# Side-chain swaps in a minibinder against ribosomal protein L9

The target was 50S ribosomal protein L9 from Pseudovibrio.

Target sequence: MAAKMKIEILKRTVCGGEPVAPGDVVNASEKDAKFLINMKKAETTTRRVGKAKAGEKPKEEDEPAGD

Starting minibinder sequence: SREEEAALIRRIMNALVLYIPEVGKDLKSPRLREELRKRVIRRARRLIEEMKAEGIKIDRPATLEAHVEIADEELEELKAIEAQ

Predicted starting complex, target first:
Amino acid sequence: MAAKMKIEILKRTVCGGEPVAPGDVVNASEKDAKFLINMKKAETTTRRVGKAKAGEKPKEEDEPAGD
Amino acid sequence: SREEEAALIRRIMNALVLYIPEVGKDLKSPRLREELRKRVIRRARRLIEEMKAEGIKIDRPATLEAHVEIADEELEELKAIEAQ
């Protein structure tokens, strides 16, 4: 069936039948992902699936301030 | 098929029903949150009926985003009312 793509949400919308918020990282069907990317509401990412904090920053300092 | 289309419409509407309260968090008034829900659902259903009446094939991603746009527009109107 449709392959999945990992995307980070850039603007509030719906993906996979669920509301999503900026910074969320989700797996979406290829069709849904390409549509949202075309609308500039999402982009491909290598970050882990999860809410804004995990998908927002590179790993260098994770969640808390520090190293 | 008719069954596939009905299931598709149901999925689209279900997603919108989940989206509405998320955007409604921007409103402080419970009355205006309910008004948001009523306005968005009414317009979203009308869009689907118009597409069906005109023979336009319902495409899930495009229709979902059109419904999101409806919700965002109604939210902006109600936010303006709340600010008065």
């Amino acid at each position: 069936m449709a392959a999945k793509m990992k995307i980070e949400i850039l603007k509030r919308t719906v993906c996979g039948g669920e509301p999503v918020a900026p910074g969320d990282v989700v797996n979406a069907s290829e069709k849904d992902a390409k549509f949202l990317i075309n609308m500039k509401k999402a982009e491909t990412t290598t970050r882990r699936v999860g809410k804004a904090k995990a998908g927002e920053k590179p790993k260098e300092e994770d969640e808390p301030a520090g190293d | 098929s008719r069954e596939e289309e009905a299931a598709l419409i149901r999925r689209i509407m279900n997603a919108l029903v989940l989206y509405i309260p998320e955007v409604g968090k921007d409103l402080k008034s419970p009355r205006l949150r309910e008004e948001l829900r009523k306005r968005v659902i009414r317009r979203a259903r009308r869009l689907i009926e118009e597409m069906k009446a005109e023979g336009i094939k319902i495409d899930r991603p495009a229709t979902l985003e059109a419904h999101v746009e409806i919700a965002d527009e109604e939210l902006e109107e109600l936010k303006a009312i709340e600010a008065q």

All structures and binding effects described here were inferred by computation rather than measured.

## V23I

Variant V23I had far lower predicted affinity than the starting design, which served as the first template. V23, in the binder's first helix, had rested against R12 in a target loop, but with isoleucine the binder could not be placed reliably. The extra carbon may have crowded the arginine, and the swap was dropped.

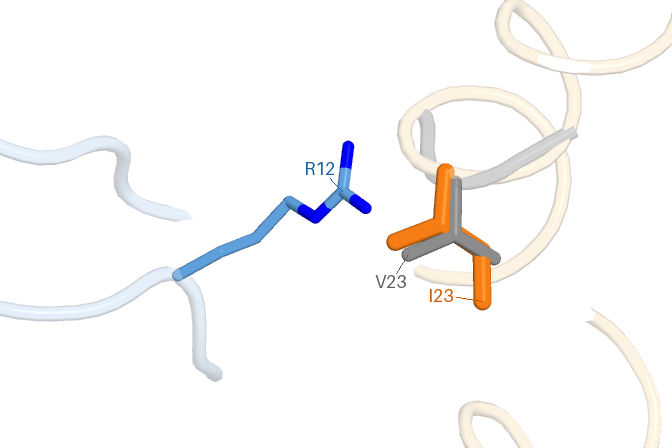
V23I laid onto the template's pose beside target R12, with the old side chain in gray, the new one in orange and the target in blue. Throughout, dashed lines are the polar contacts of just the one model drawn; some don't hold up in repeat predictions, and the text doesn't count them.

## R60K

For R60K, predicted binding worsened sharply, and the template stayed as it was. R60, in the binder's third helix, had formed a salt bridge with D32 on a target helix. Lysine kept the positive charge yet gave no dependable complex, suggesting that arginine's reach or its broad hydrogen-bonding head mattered too.

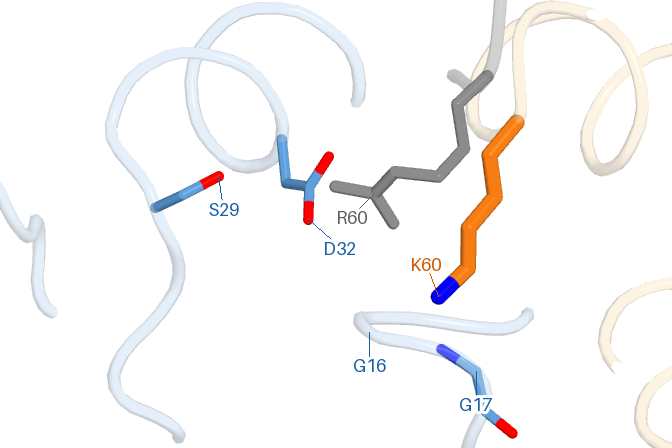
R60K shown with target G16, G17, S29 and D32.

## A15L

A15L came out as probably much looser than the template in the prediction. The binder's A15, in the first helix, had lain against target loop residue G17, whereas the leucine variant found no convincing fit and was set aside. Glycine lets a partner come close to its backbone, which may have left room for little more than a methyl group.

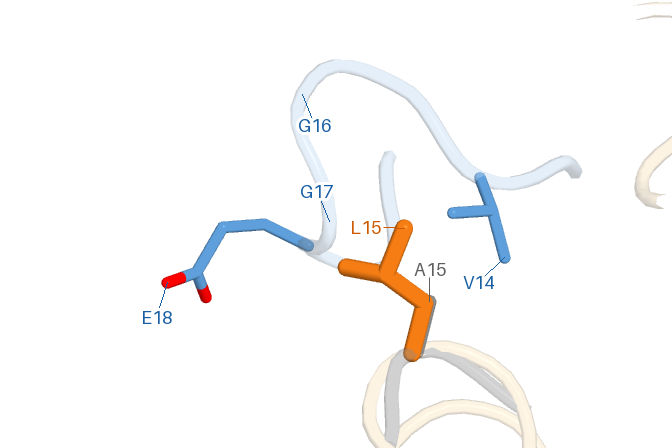
A15L overlaid on the template's pose, near target V14, G16, G17 and E18.

## D26E

Variant D26E increased predicted affinity relative to the template. This first-helix position kept its salt bridge with target R12, while the binder's Y19 gained a hydrogen bond and its D72 a salt bridge to the same arginine. Glutamate's extra length may have held R12 where these other side chains could reach it. The D26E design became the template.

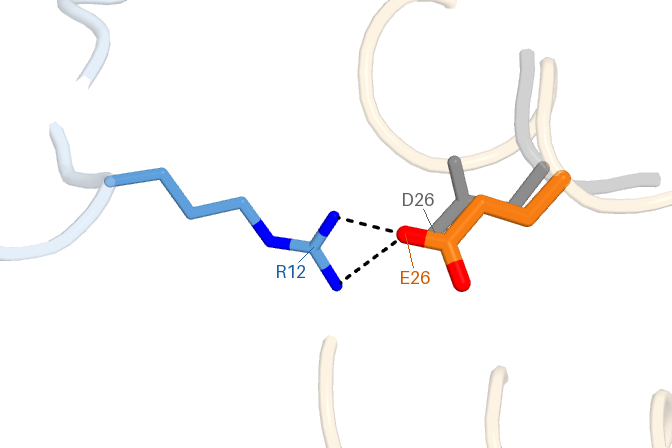
D26E shown beside target R12.

## V23I on the D26E template

When V23I was applied to the new template, modelled binding worsened greatly. The binder's valine had still touched target R12, and isoleucine again left the complex uncertain. The added polar contacts around R12 had apparently not made a larger neighbor acceptable, so valine stayed.

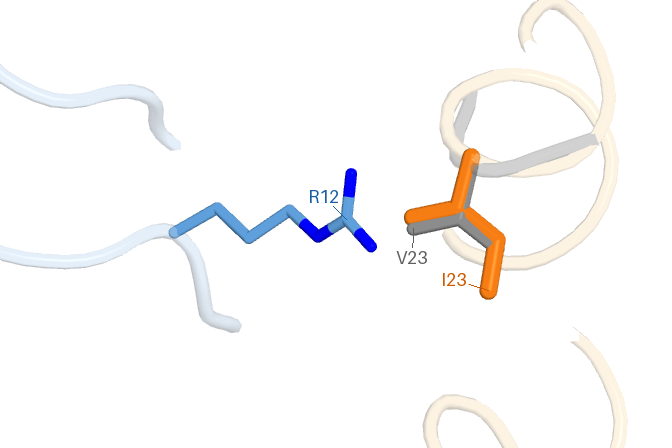
V23I laid onto the D26E template's pose, next to target R12.

## D59E

D59E was predicted to be far looser than the template and was discarded. In the template, D59 reached from a binder loop to form a salt bridge with target K31, but the glutamate variant had no trustworthy placement. The contacts did not explain so large a loss. The same lengthening had helped at position 26, showing how much a conservative swap can depend on its surroundings.

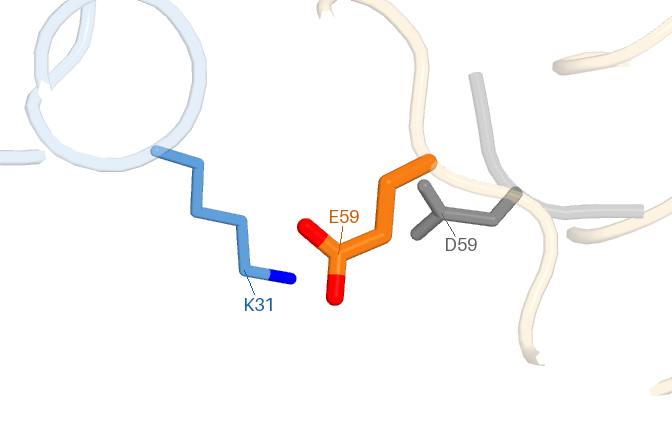
D59E shown with target K31.

## A62P

Variant A62P roughly matched the template in predicted affinity. Alanine and proline both leaned against F35 on the target helix. Proline often disrupts helices, but it was probably tolerated here because position 62 lay near the start of the binder's third helix. With no clear gain, the template kept alanine.

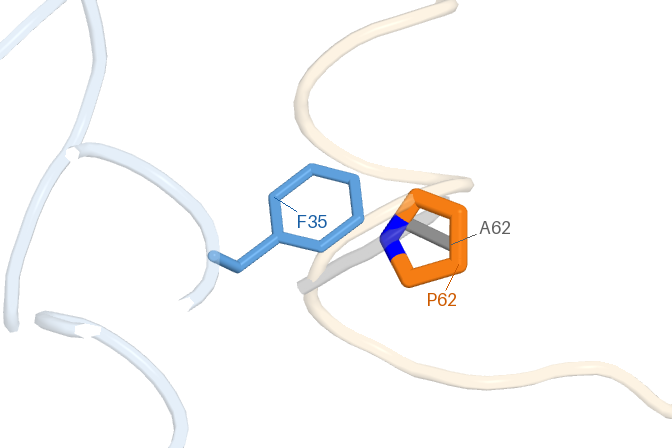
A62P shown beside target F35.

## A15V

With A15V, computed binding worsened steeply. The binder's alanine had met target G17, while valine yielded no reliable bound arrangement and was not kept. Valine is smaller than leucine, so the failure of both strengthened the inference that this spot had very little spare room.

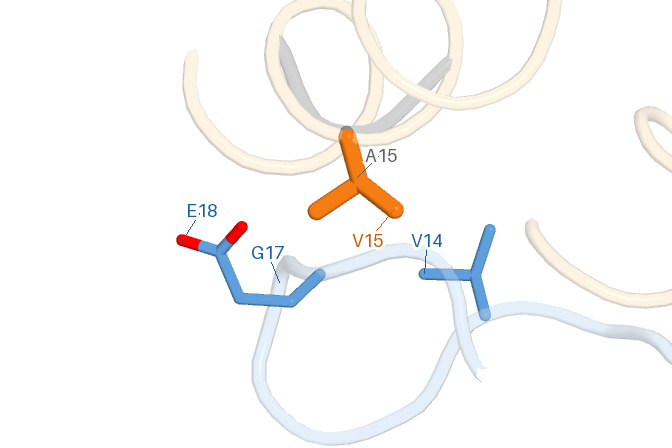
A15V overlaid on the template's pose, with target V14, G17 and E18.

## P61E

P61E was expected to bind much more loosely than the template. P61, early in the binder's third helix, had contacted target K31 and F35, and with glutamate no credible complex emerged. A carboxylate may have been a poor neighbor for the F35 ring and the target's acidic D32. The template was unchanged.

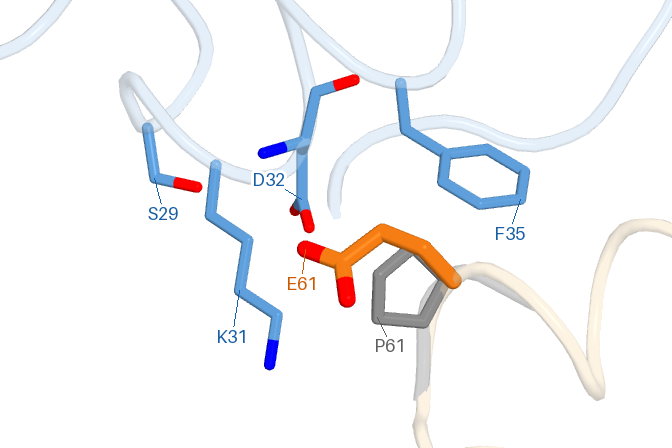
P61E laid onto the template's pose, among target S29, K31, D32 and F35.

## E22D

Variant E22D showed a large decrease in predicted affinity and was dropped. E22, in the binder's first helix, had rested on P19 in a target strand, whereas the aspartate variant could not be positioned with confidence. Since the charge was unchanged, the useful feature may have been glutamate's longer carbon stem, or its greater preference for helices.

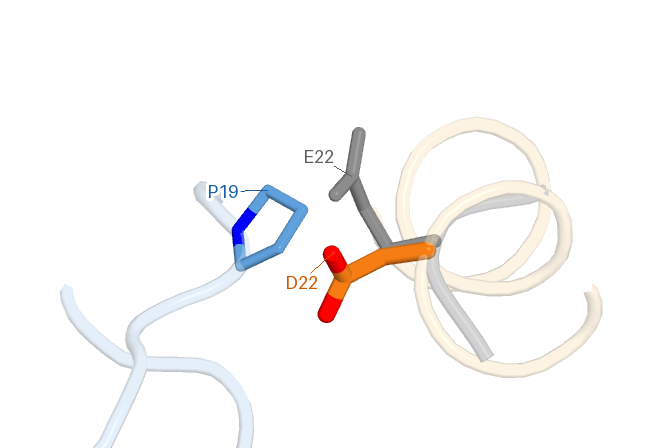
E22D overlaid on the template's pose, beside target P19.

## E65W

For E65W, predicted binding became far worse. E65, in the binder's third helix, had hydrogen-bonded to target T13, nestled against F35 and L36, and formed a salt bridge with K41. Tryptophan gave no dependable complex, plausibly because it added bulk while removing the carboxylate behind those polar contacts. Glutamate stayed.

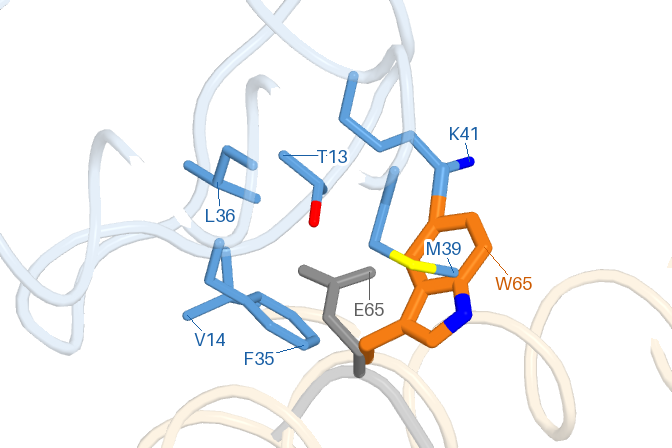
E65W shown with target T13, V14, F35, L36, M39 and K41.

## E65I

E65I was modelled as far looser than the template and was rejected. Isoleucine could in principle suit target F35 and L36, but it could not replace glutamate's bonds to T13 and K41, and the binder's placement became uncertain. This smaller nonpolar residue failed as tryptophan had, pointing to lost polar contacts as a shared cause.

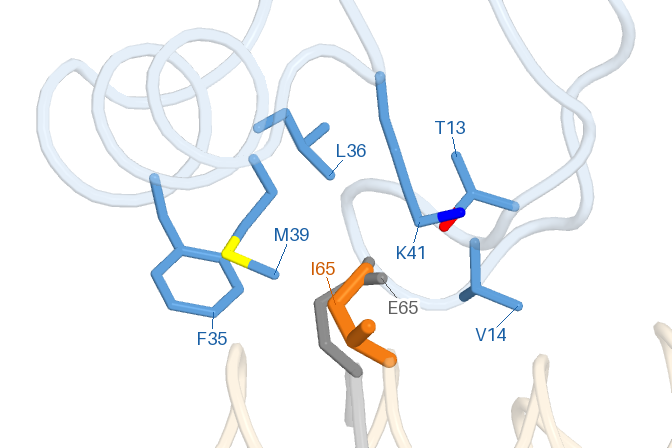
E65I shown among target T13, V14, F35, L36, M39 and K41.

## V23L

Variant V23L had greatly reduced predicted affinity relative to the template. Where the binder's valine had sat against target R12, leucine produced no convincing fit. Leucine and isoleucine branch differently but are both a carbon larger than valine, so size seemed the likelier problem. Valine was retained.

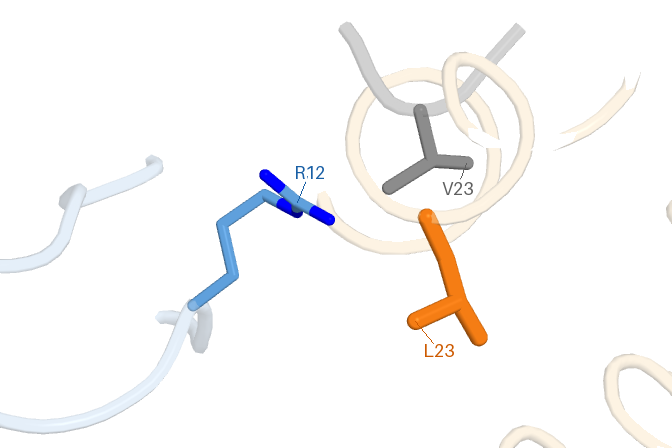
V23L shown next to target R12.

## P61W

With P61W, computed binding deteriorated severely, and the swap was not kept. The binder's proline had touched target K31 and F35, but the tryptophan variant had no reliable bound position. Although aromatic rings can pair well with phenylalanine, the rigid indole may have been too large here.

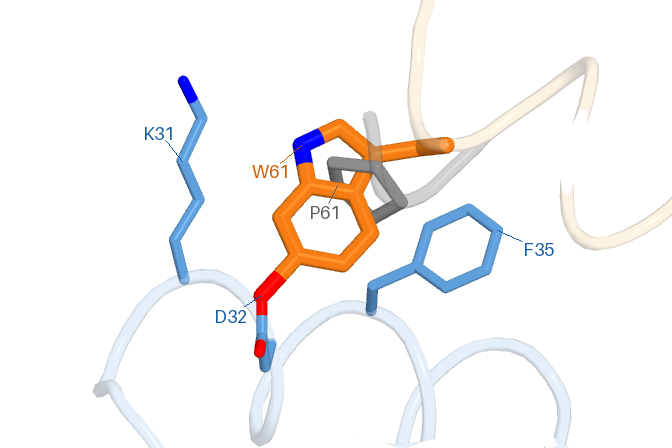
P61W shown with target K31, D32 and F35.

## P61L

P61L was predicted to bind more tightly than the template. Leucine kept proline's contacts with target K31 and F35 and also reached D32. Meanwhile, the binder's D59 lost its salt bridge to K31 and its A62 lost contact with F35, so neither interaction appeared essential. A flexible, medium-sized nonpolar side chain may have fitted this target helix in a way that charged glutamate and bulky tryptophan could not. D26E+P61L became the template.

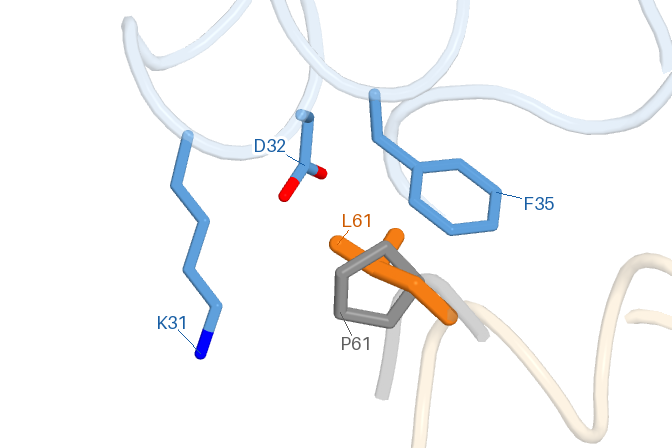
P61L shown with target K31, D32 and F35.

## R60K on the D26E+P61L template

Variant R60K decreased predicted affinity relative to the new template, though less drastically than it had on the starting design. The binder's arginine had bridged to target D32, while lysine made no lasting contact with the target. Charge alone again seemed insufficient, and arginine stayed.

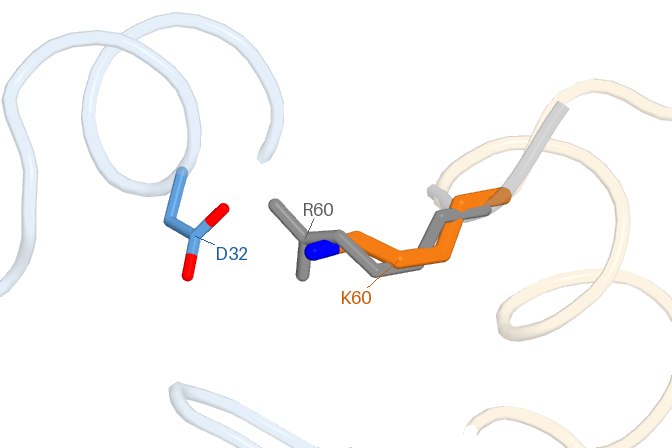
R60K shown beside target D32.

## V68W

For V68W, modelled binding worsened by a wide margin. V68, in the binder's third helix, had lain against T13 in a target strand. With tryptophan no credible complex formed, perhaps because the large ring held the helix away from that strand. The swap was discarded.

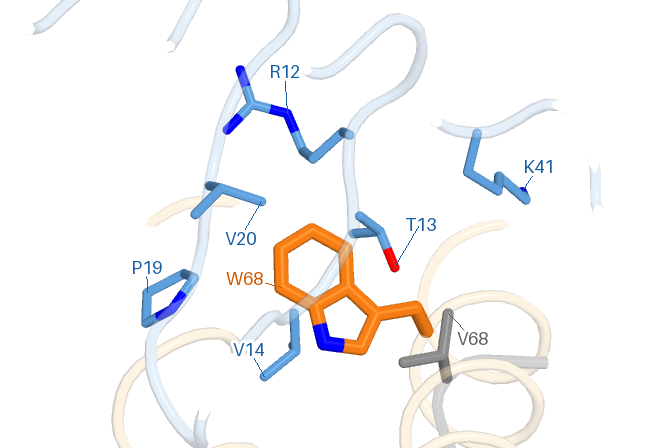
V68W shown with target R12, T13, V14, P19, V20 and K41.

## E65W on the D26E+P61L template

E65W was again expected to be far looser than the template. Here the binder's E65 had hydrogen-bonded to target T13, touched F35 and K41, and paired its charge with K41. Tryptophan left the binder without a trustworthy placement, suggesting that L61 had not lessened the need for those polar contacts. The template was kept.

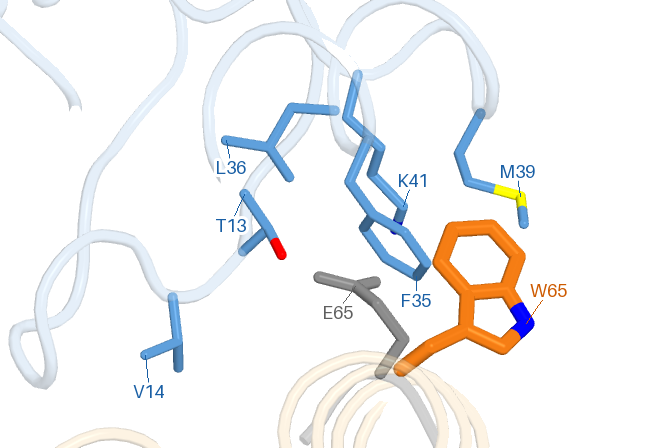
E65W on the D26E+P61L template, with target T13, V14, F35, L36, M39 and K41.

## The final design

The best design overall was D26E+P61L, which was predicted to bind far better than the starting minibinder and had a confidently modelled interface.

Final sequence: SREEEAALIRRIMNALVLYIPEVGKELKSPRLREELRKRVIRRARRLIEEMKAEGIKIDRLATLEAHVEIADEELEELKAIEAQ

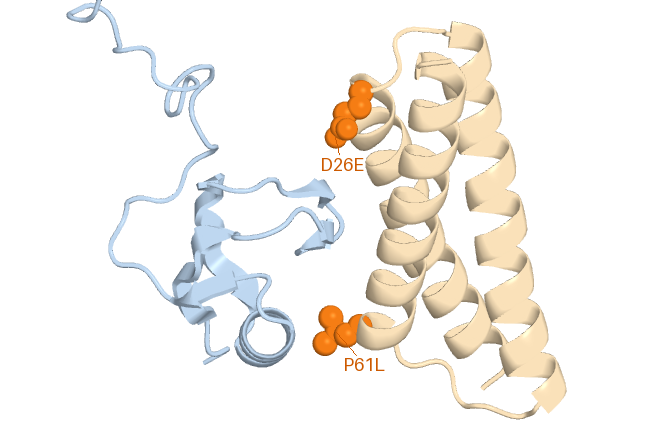
The whole final complex, with the target in pale blue, the binder in pale orange and the D26E and P61L side chains as orange spheres.

## What this target wants from a binder

The predictions favored a binder that surrounded target R12, with salt bridges from E26 and D72, a hydrogen bond from Y19 and a compact valine at 23. Glutamate was preferred to aspartate at both 26 and 22. Along the first helix, a small alanine at 15 suited target G17, while the binder's L18, Y19 and E22 covered target P19, and Y19 also lay against target T13 and V14. Binder positions 18, 19 and 72 were never swapped, so their roles rested on modelled contacts alone.

In the third helix, the predictions favored arginine at 60 for target D32, leucine at 61 for target K31, D32 and F35, glutamate at 65 for target T13 and K41, and valine at 68 against target T13. Binder position 62 accepted either alanine or proline.

The predictions disfavored larger side chains at binder positions 15, 23 and 68, glutamate at 59, lysine at 60, an acid or a very bulky ring at 61, and nonpolar replacements at 65. Overall, they favored matching each side chain's length and shape to its site, since keeping the same charge or hydrophobic character was often not enough.